# A Nanobody Against a Bacillaceae Post-transcriptional Regulator

The target is a post-transcriptional regulator from Bacillaceae: MDREQLMPALQSKVDELKLLGYEQATIEDVWNCLMMKKWKKNKEEKRLFELVNDVLSLRASDYMAYIVTKEQKHDRWFTEEGFSELEQLF

The starting nanobody, numbered sequentially along its chain: QLQLVESGGGLVQAGGSMRLSCAASGFISDIPVGWHRQAPGKQRELVAKILKVRTSYDDSVKGRFTISRDNTKNTVYLQMNSLKVEDTAVYYCAAIFGGYDGDILYWGQGTQVTVSS

Structure prediction before any mutation:
Amino acid sequence: MDREQLMPALQSKVDELKLLGYEQATIEDVWNCLMMKKWKKNKEEKRLFELVNDVLSLRASDYMAYIVTKEQKHDRWFTEEGFSELEQLF
Amino acid sequence: QLQLVESGGGLVQAGGSMRLSCAASGFISDIPVGWHRQAPGKQRELVAKILKVRTSYDDSVKGRFTISRDNTKNTVYLQMNSLKVEDTAVYYCAAIFGGYDGDILYWGQGTQVTVSS
Repeated sequence: MDREQLMPALQSKVDELKLLGYEQATIEDVWNCLMMKKWKKNKEEKRLFELVNDVLSLRASDYMAYIVTKEQKHDRWFTEEGFSELEQLF
Repeated sequence: QLQLVESGGGLVQAGGSMRLSCAASGFISDIPVGWHRQAPGKQRELVAKILKVRTSYDDSVKGRFTISRDNTKNTVYLQMNSLKVEDTAVYYCAAIFGGYDGDILYWGQGTQVTVSS
């Protein structure tokens, strides 16, 4: 996993998102968005330049959709019922 | 894809303590992580889980095991105290990534814990 090798591209994407008005953008959120959108499977088959392109081509709309979904799941998982229901996913 | 690597297992005498580590290749601070175990001849069972600071435990380990997280190291721990022979098992960590098209469950390869009397 080449997280350190991708750090410049990740930081560039975070800077871009902040310029677009997403002031709370973070490396972690960009990374996890990519894990869900582009890197679910077969990431290990990609060369570094392909991974860099995946980072730089991530659309702000895809990033925001990820953020909304993450916040909705956290809200649900923080209820007592939702936290208990995590056992069914494991 | 997220990689999870368990470590810290081994042989320990009953009544002893051991700490397991689950190191992640990605960021795990905002996702649920669980420790599971599988004893010989039994089905895998959830032992403890953590989401941010919220934790829960199986009744068989309450008061003896503690799950914790160090986000700076992308690592989740299981501190096991007052170990019993019945705690002998392969211990696995797992993490859940939630997405718009469903949840994805990632498993580690496991670390053996053997408690001798």

All structures and binding effects described here are inferred by computation rather than measured.

## The CDR loops around target W77 and M35

What happens with P32L and F97T together? Binder P32, in CDR1, rests on target W77 and L86, while binder F97, in CDR3, lies against target N32, M35 and M36.

Result: The pair is predicted to diminish binding. No reliable pose emerges, and either substitution could be responsible.

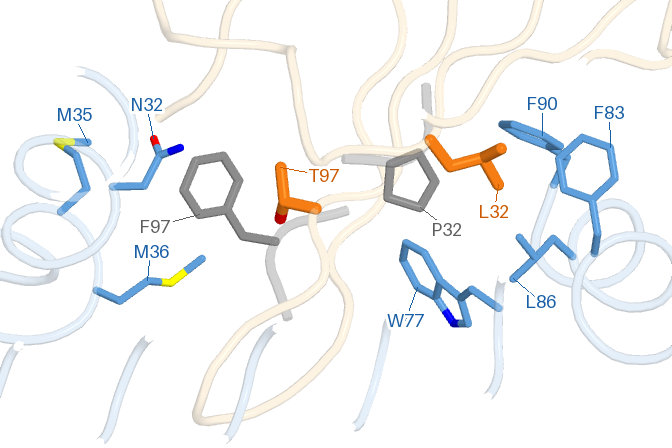
P32L and F97T near target M35, M36, W77 and L86, with old side chains gray, new ones orange and target residues blue. Each close-up shows one of several predicted models, with close polar atoms joined by dashes; the text follows the consensus of the predictions, so the two can differ.

What about the conservative pair V33L and L51I? Binder V33 grazes target F90, and L51, in CDR2, sits on target W77 and F78.

Result: Predicted binding is essentially unchanged, so the starting design remains the baseline. I51 also reaches target F83, and binder Y100 meets target Y66, without evident benefit.

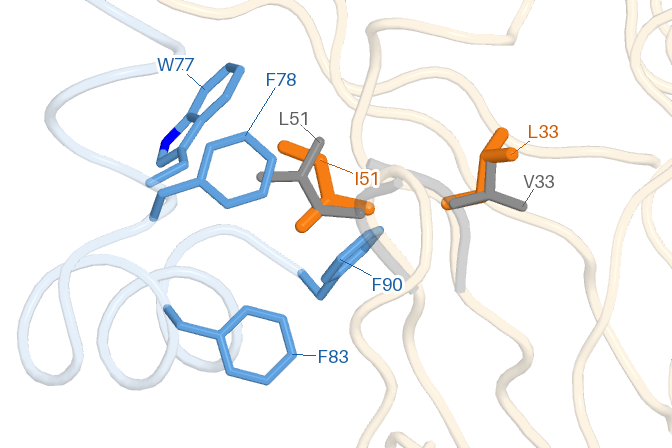
L51I and V33L beside target W77, F78, F83 and F90.

How does CDR3 respond to F97W and D101L? F97 touches target N32, M35 and M36, and binder D101 forms a salt bridge with target K40.

Result: This is a poorer predicted binder, with no dependable pose. Added bulk or the lost charge could explain it.

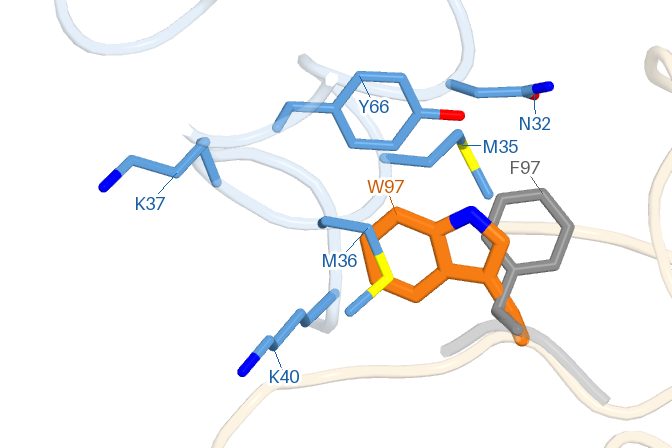
F97W, laid onto the earlier pose, near target N32, M35 and M36.

What does K52N do alone? This CDR2 lysine leans on target F78.

Result: It is predicted to diminish binding. The pose is uncertain, but asparagine may be too short and polar to replace lysine's hydrocarbon stem against the ring.

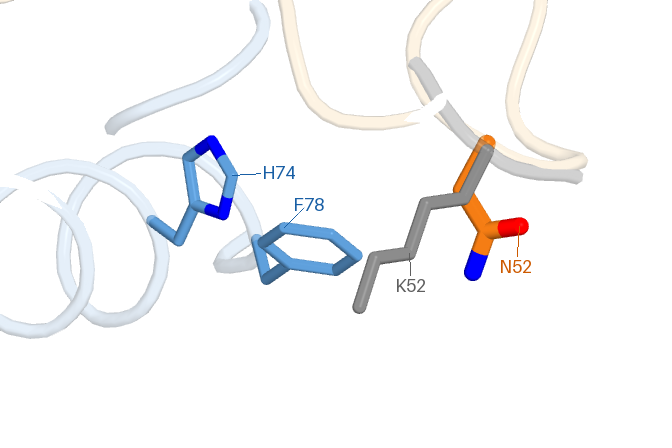
K52N beside target H74 and F78.

What if P32V accompanies R54Y? The proline contacts target W77 and L86. Binder R54, in CDR2, hydrogen-bonds to the backbone of target F78 and T79 and rests on F83.

Result: The variant is a poorer predicted binder and cannot be placed reliably. Losing arginine's hydrogen bonds may matter, as may losing proline's rigidity.

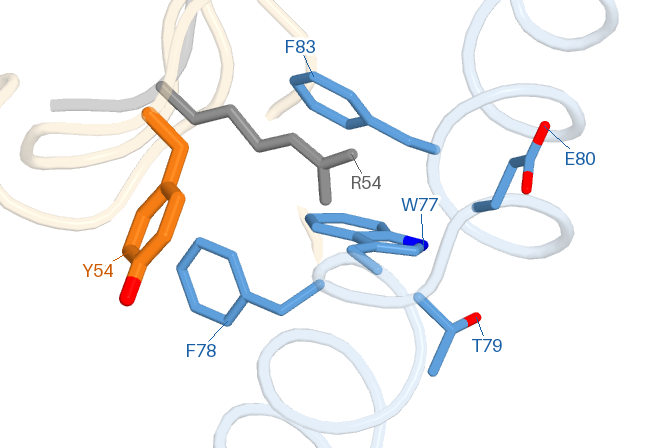
R54Y near target F78, T79 and F83.

How do P32I and L51S fare? Both original residues touch target W77, with P32 also on target L86 and L51 on target F78.

Result: Together they are predicted to diminish binding, leaving no clear pose. Serine offers the aromatic rings little surface, though isoleucine might also disturb CDR1.

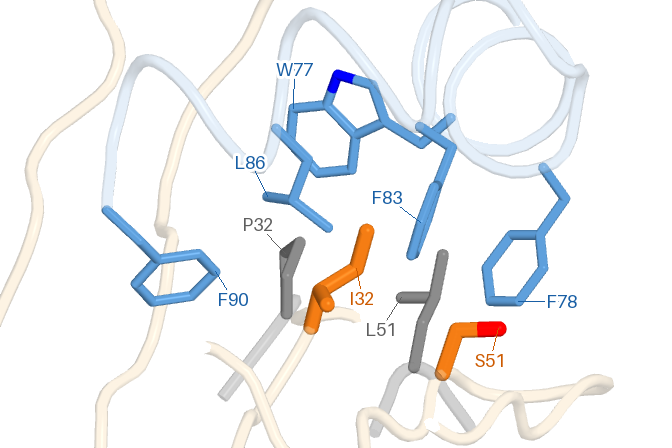
P32I and L51S near target W77, F78 and L86.

## Contacts with target K73, F78 and W31

What follows from D103Y? This CDR3 aspartate makes a salt bridge with target K73.

Result: Tyrosine gives a poorer predicted binder whose placement is unresolved. The likely cost is the missing negative charge opposite the lysine.

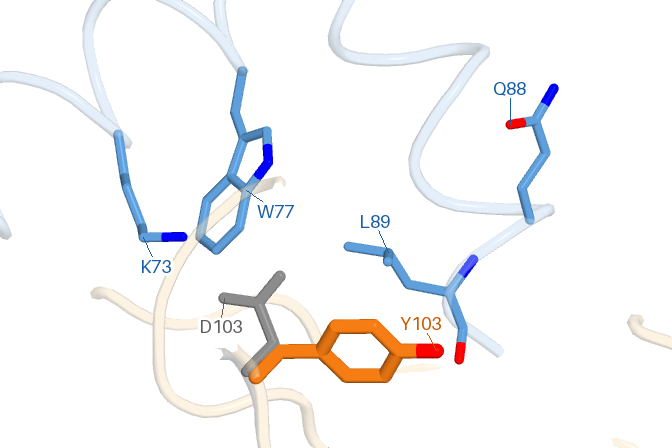
D103Y, overlaid on the earlier pose, near target K73, W77 and L89.

What about R54P with A95G? R54 engages target F78, T79 and F83, whereas binder A95, in CDR3, only brushes target F90.

Result: The pair is predicted to diminish binding, and no trustworthy pose is found. Proline cannot donate arginine's hydrogen bonds, and glycine may loosen CDR3.

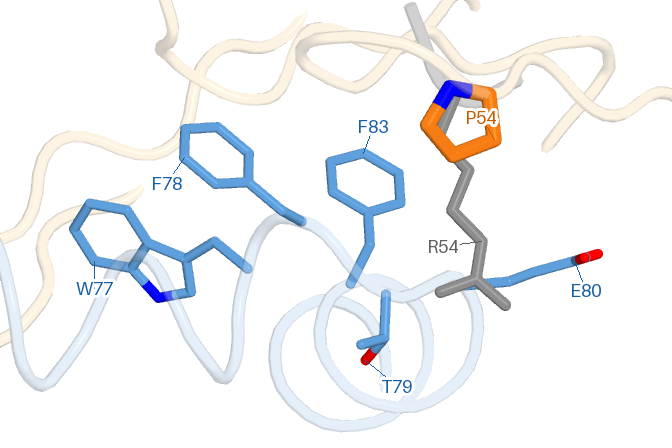
R54P near target F78, T79 and F83.

What do F27R and Y106F do? F27, in CDR1, nestles among target R3, I27, E28 and W31. Binder Y106, in CDR3, skims target K40.

Result: They yield a poorer predicted binder with no settled pose. Arginine may be unwelcome beside the target's positive R3, although this trial cannot separate the substitutions.

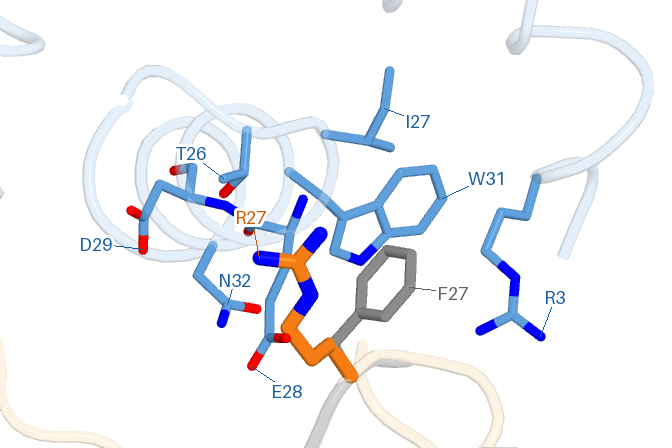
F27R, laid onto the earlier pose, among target R3, I27, E28 and W31.

How does D103W compare with the baseline, whose aspartate pairs with target K73?

Result: Tryptophan is predicted to diminish binding. Its contacts cannot be assigned with confidence, but as with tyrosine, a bulky neutral ring seems a poor exchange for the salt bridge.

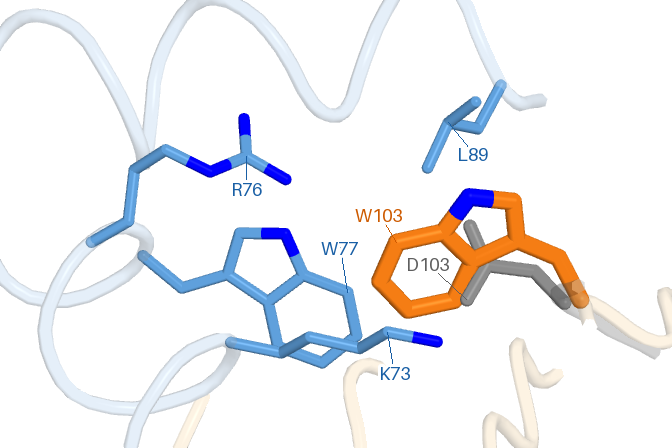
D103W near target K73, R76, W77 and L89.

## CDR3 beside target M35 and Y66

What does F97L do by itself? The binder's phenylalanine lies along a target helix at N32, M35 and M36.

Result: It is predicted to boost binding and enters the baseline. Leucine keeps those partners, while binder D30 gains packing and a backbone hydrogen bond with target E28, and binder Q1 loses its backbone bond to target W39. A smaller hydrophobic side chain may fit the methionines more comfortably.

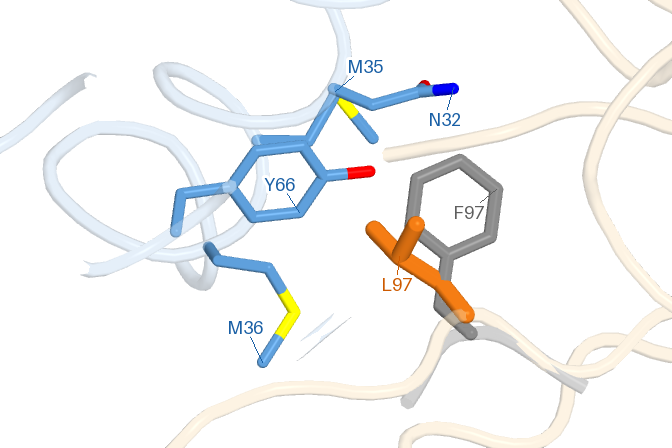
F97L against target N32, M35, M36 and Y66.

What happens on adding G26V and Y100P? In this baseline, G26 of CDR1 makes a backbone hydrogen bond to target R3, and Y100 of CDR3 scarcely reaches target T69.

Result: This is a far better predicted binder, and both substitutions carry forward. P100 settles against target A65, Y66 and T69, while binder V26 only grazes target W31 and N32. Binder S25 gains a backbone hydrogen bond to target W31, though CDR1 loses backbone bonds to target E28. Proline may brace CDR3 against the helix, but neither substitution is tested alone.

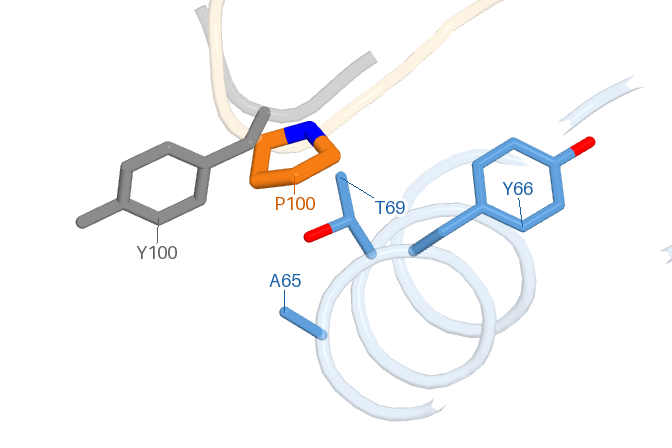
Y100P beside target A65, Y66 and T69.

What about Y106K, now that this binder tyrosine rests on target M35?

Result: Lysine is predicted to diminish binding. It finds no lasting contact, and binder Q3 also leaves target M35, although binder V26 reaches it. A ring probably covers methionine better than a charged chain does.

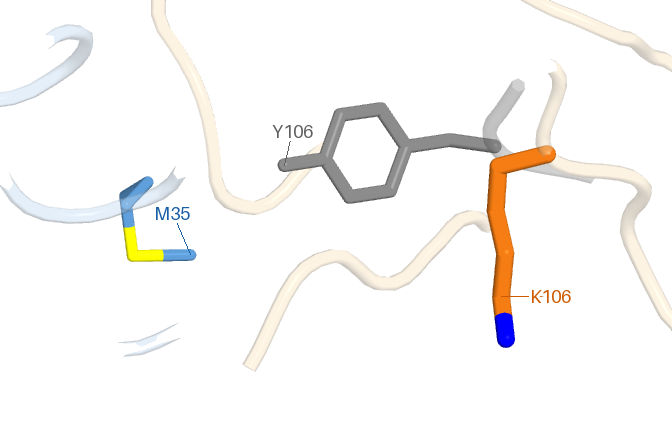
Y106K near target M35.

## CDR2 beside target F78 and F83

How do R54S and T55I fare? R54 now hydrogen-bonds to the backbone of target F78 and lies against F78, E80 and F83. Binder T55 lightly touches target F83.

Result: The variant is a poorer predicted binder. S54 retains only target F83, and binder I55 remains marginal, suggesting that arginine's reach and hydrogen bond matter.

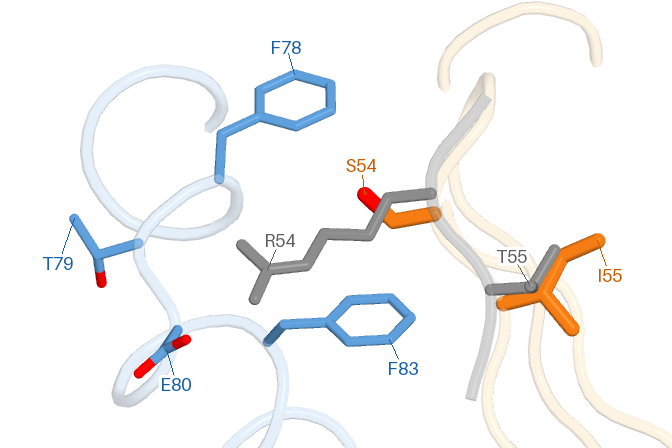
R54S and T55I near target F78, E80 and F83.

What comes of I50V with L51Y? I50 brushes target F83, while binder L51 now contacts target H74, W77, F78 and F83.

Result: The pair is predicted to boost binding and joins the baseline. Y51 keeps leucine's partners and adds a hydrogen bond to target H74, and binder V53 reaches target F78. V50 stays peripheral. A ring bearing a hydroxyl plausibly suits this aromatic cluster, though V50 may also contribute.

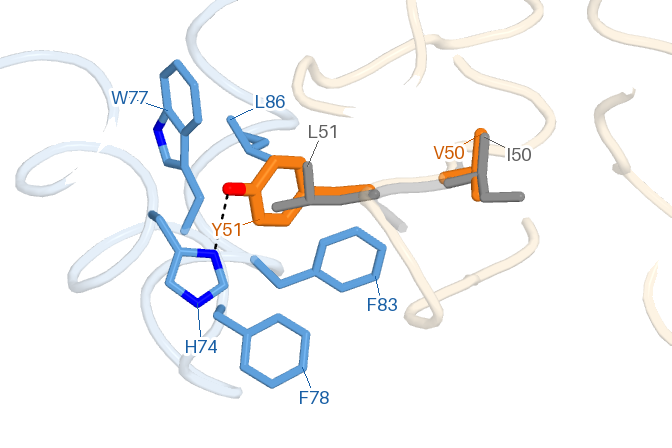
L51Y and I50V near target H74, W77, F78 and F83.

## CDR1 and CDR3 across the target's helices

What do V33A and D103E do? V33 skims target F90, and binder D103 holds its salt bridge to target K73.

Result: They produce a far poorer predicted binder. Yet E103 keeps the bridge and adds target L89, and binder A33 still skims target F90. Binder D30 gains contact with target H74 as binder K52 loses packing there. These contacts do not explain so large a drop.

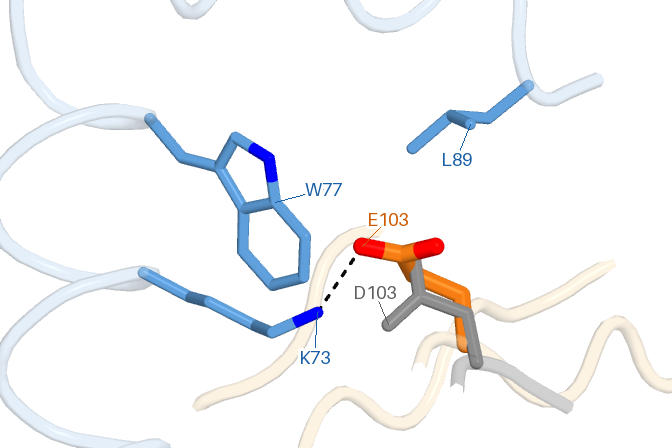
D103E near target K73, W77 and L89.

What about F27S alone? The binder's phenylalanine rests on target R3, E28 and W31 and makes a backbone hydrogen bond to N32.

Result: Serine is predicted to diminish binding sharply. It holds no steady contact, and binder Q1, Q3 and S25 lose interactions too. The ring probably anchors this whole edge of the interface.

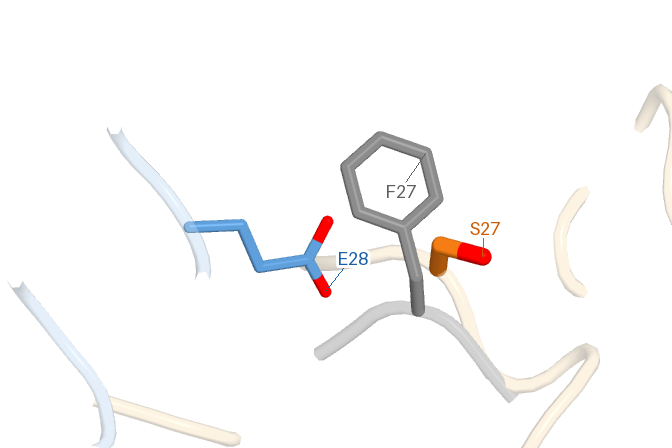
F27S near target E28, with the old binder laid onto the new pose.

How does CDR3 take I96E and G98Y? I96 lies against target W77, L89 and F90. Binder G98 only grazes target M36, Y66, T69, K73 and W77.

Result: A far poorer predicted binder emerges, in a shifted pose. E96 hardly reaches target L86 and L89, binder Y98 presses on target K73, H74 and W77, and binder H36 leaves target F90. Charge in a hydrophobic patch, bulk in a narrow space, or both may be responsible.

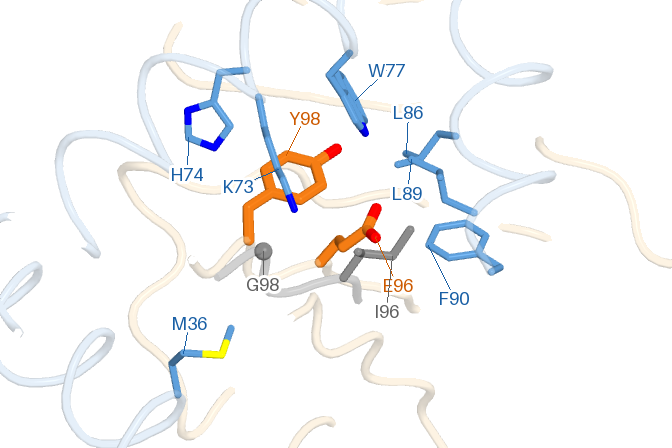
G98Y and I96E near target K73, H74, W77, L89 and F90.

What does G99R do? This CDR3 glycine makes only glancing contact with target M36 and T69.

Result: It is predicted to diminish binding greatly. R99 gains a backbone hydrogen bond to target K73, but binder Y51 loses its bond to target H74, and binder Q1 and Q3 lose packing. The loop may need glycine's small size or flexibility.

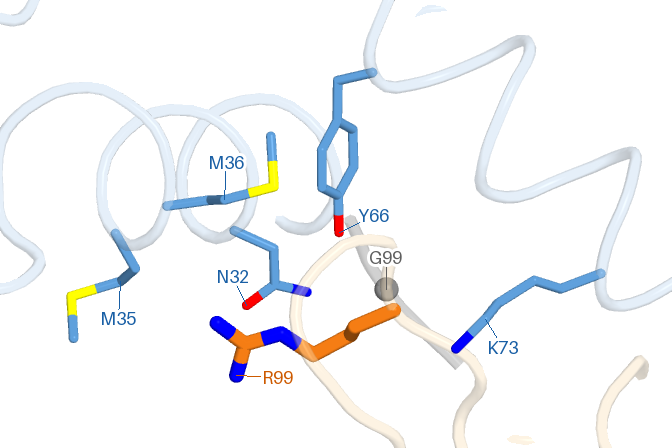
G99R near target M36, Y66 and K73, with the old binder overlaid on the new pose.

## The whole interface

The best design carries G26V, I50V, L51Y, F97L and Y100P, and is a far better predicted binder than the start, with a confidently modelled interface.

Its sequence is: QLQLVESGGGLVQAGGSMRLSCAASVFISDIPVGWHRQAPGKQRELVAKVYKVRTSYDDSVKGRFTISRDNTKNTVYLQMNSLKVEDTAVYYCAAILGGPDGDILYWGQGTQVTVSS

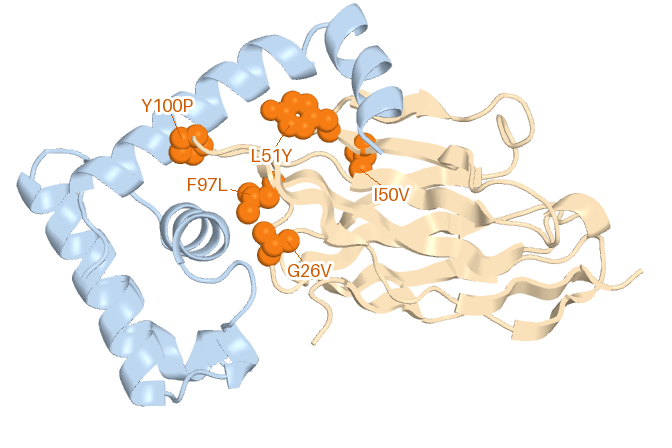
The final complex, with the target pale blue, the binder pale orange and side chains that differ from the start as orange spheres.

The predictions favor hydrophobic cover for the target's aromatic residues: binder F27 on target W31, binder P32 and I96 around target W77, and binder Y51, tested together with V50, among target H74, W77, F78 and F83. Near target M35, they favor leucine at binder position 97 and tyrosine at 106. Binder P100, tested together with V26, covers target A65, Y66 and T69.

Among the binder's charged residues, they favor keeping the long K52 and R54 in CDR2, and D103 opposite target K73. They argue against serine at binder position 27, aromatic rings at 103, lysine at 106 and arginine at 99. Paired substitutions also caution, less directly, against replacing P32, putting charge at 96 or adding bulk at 98.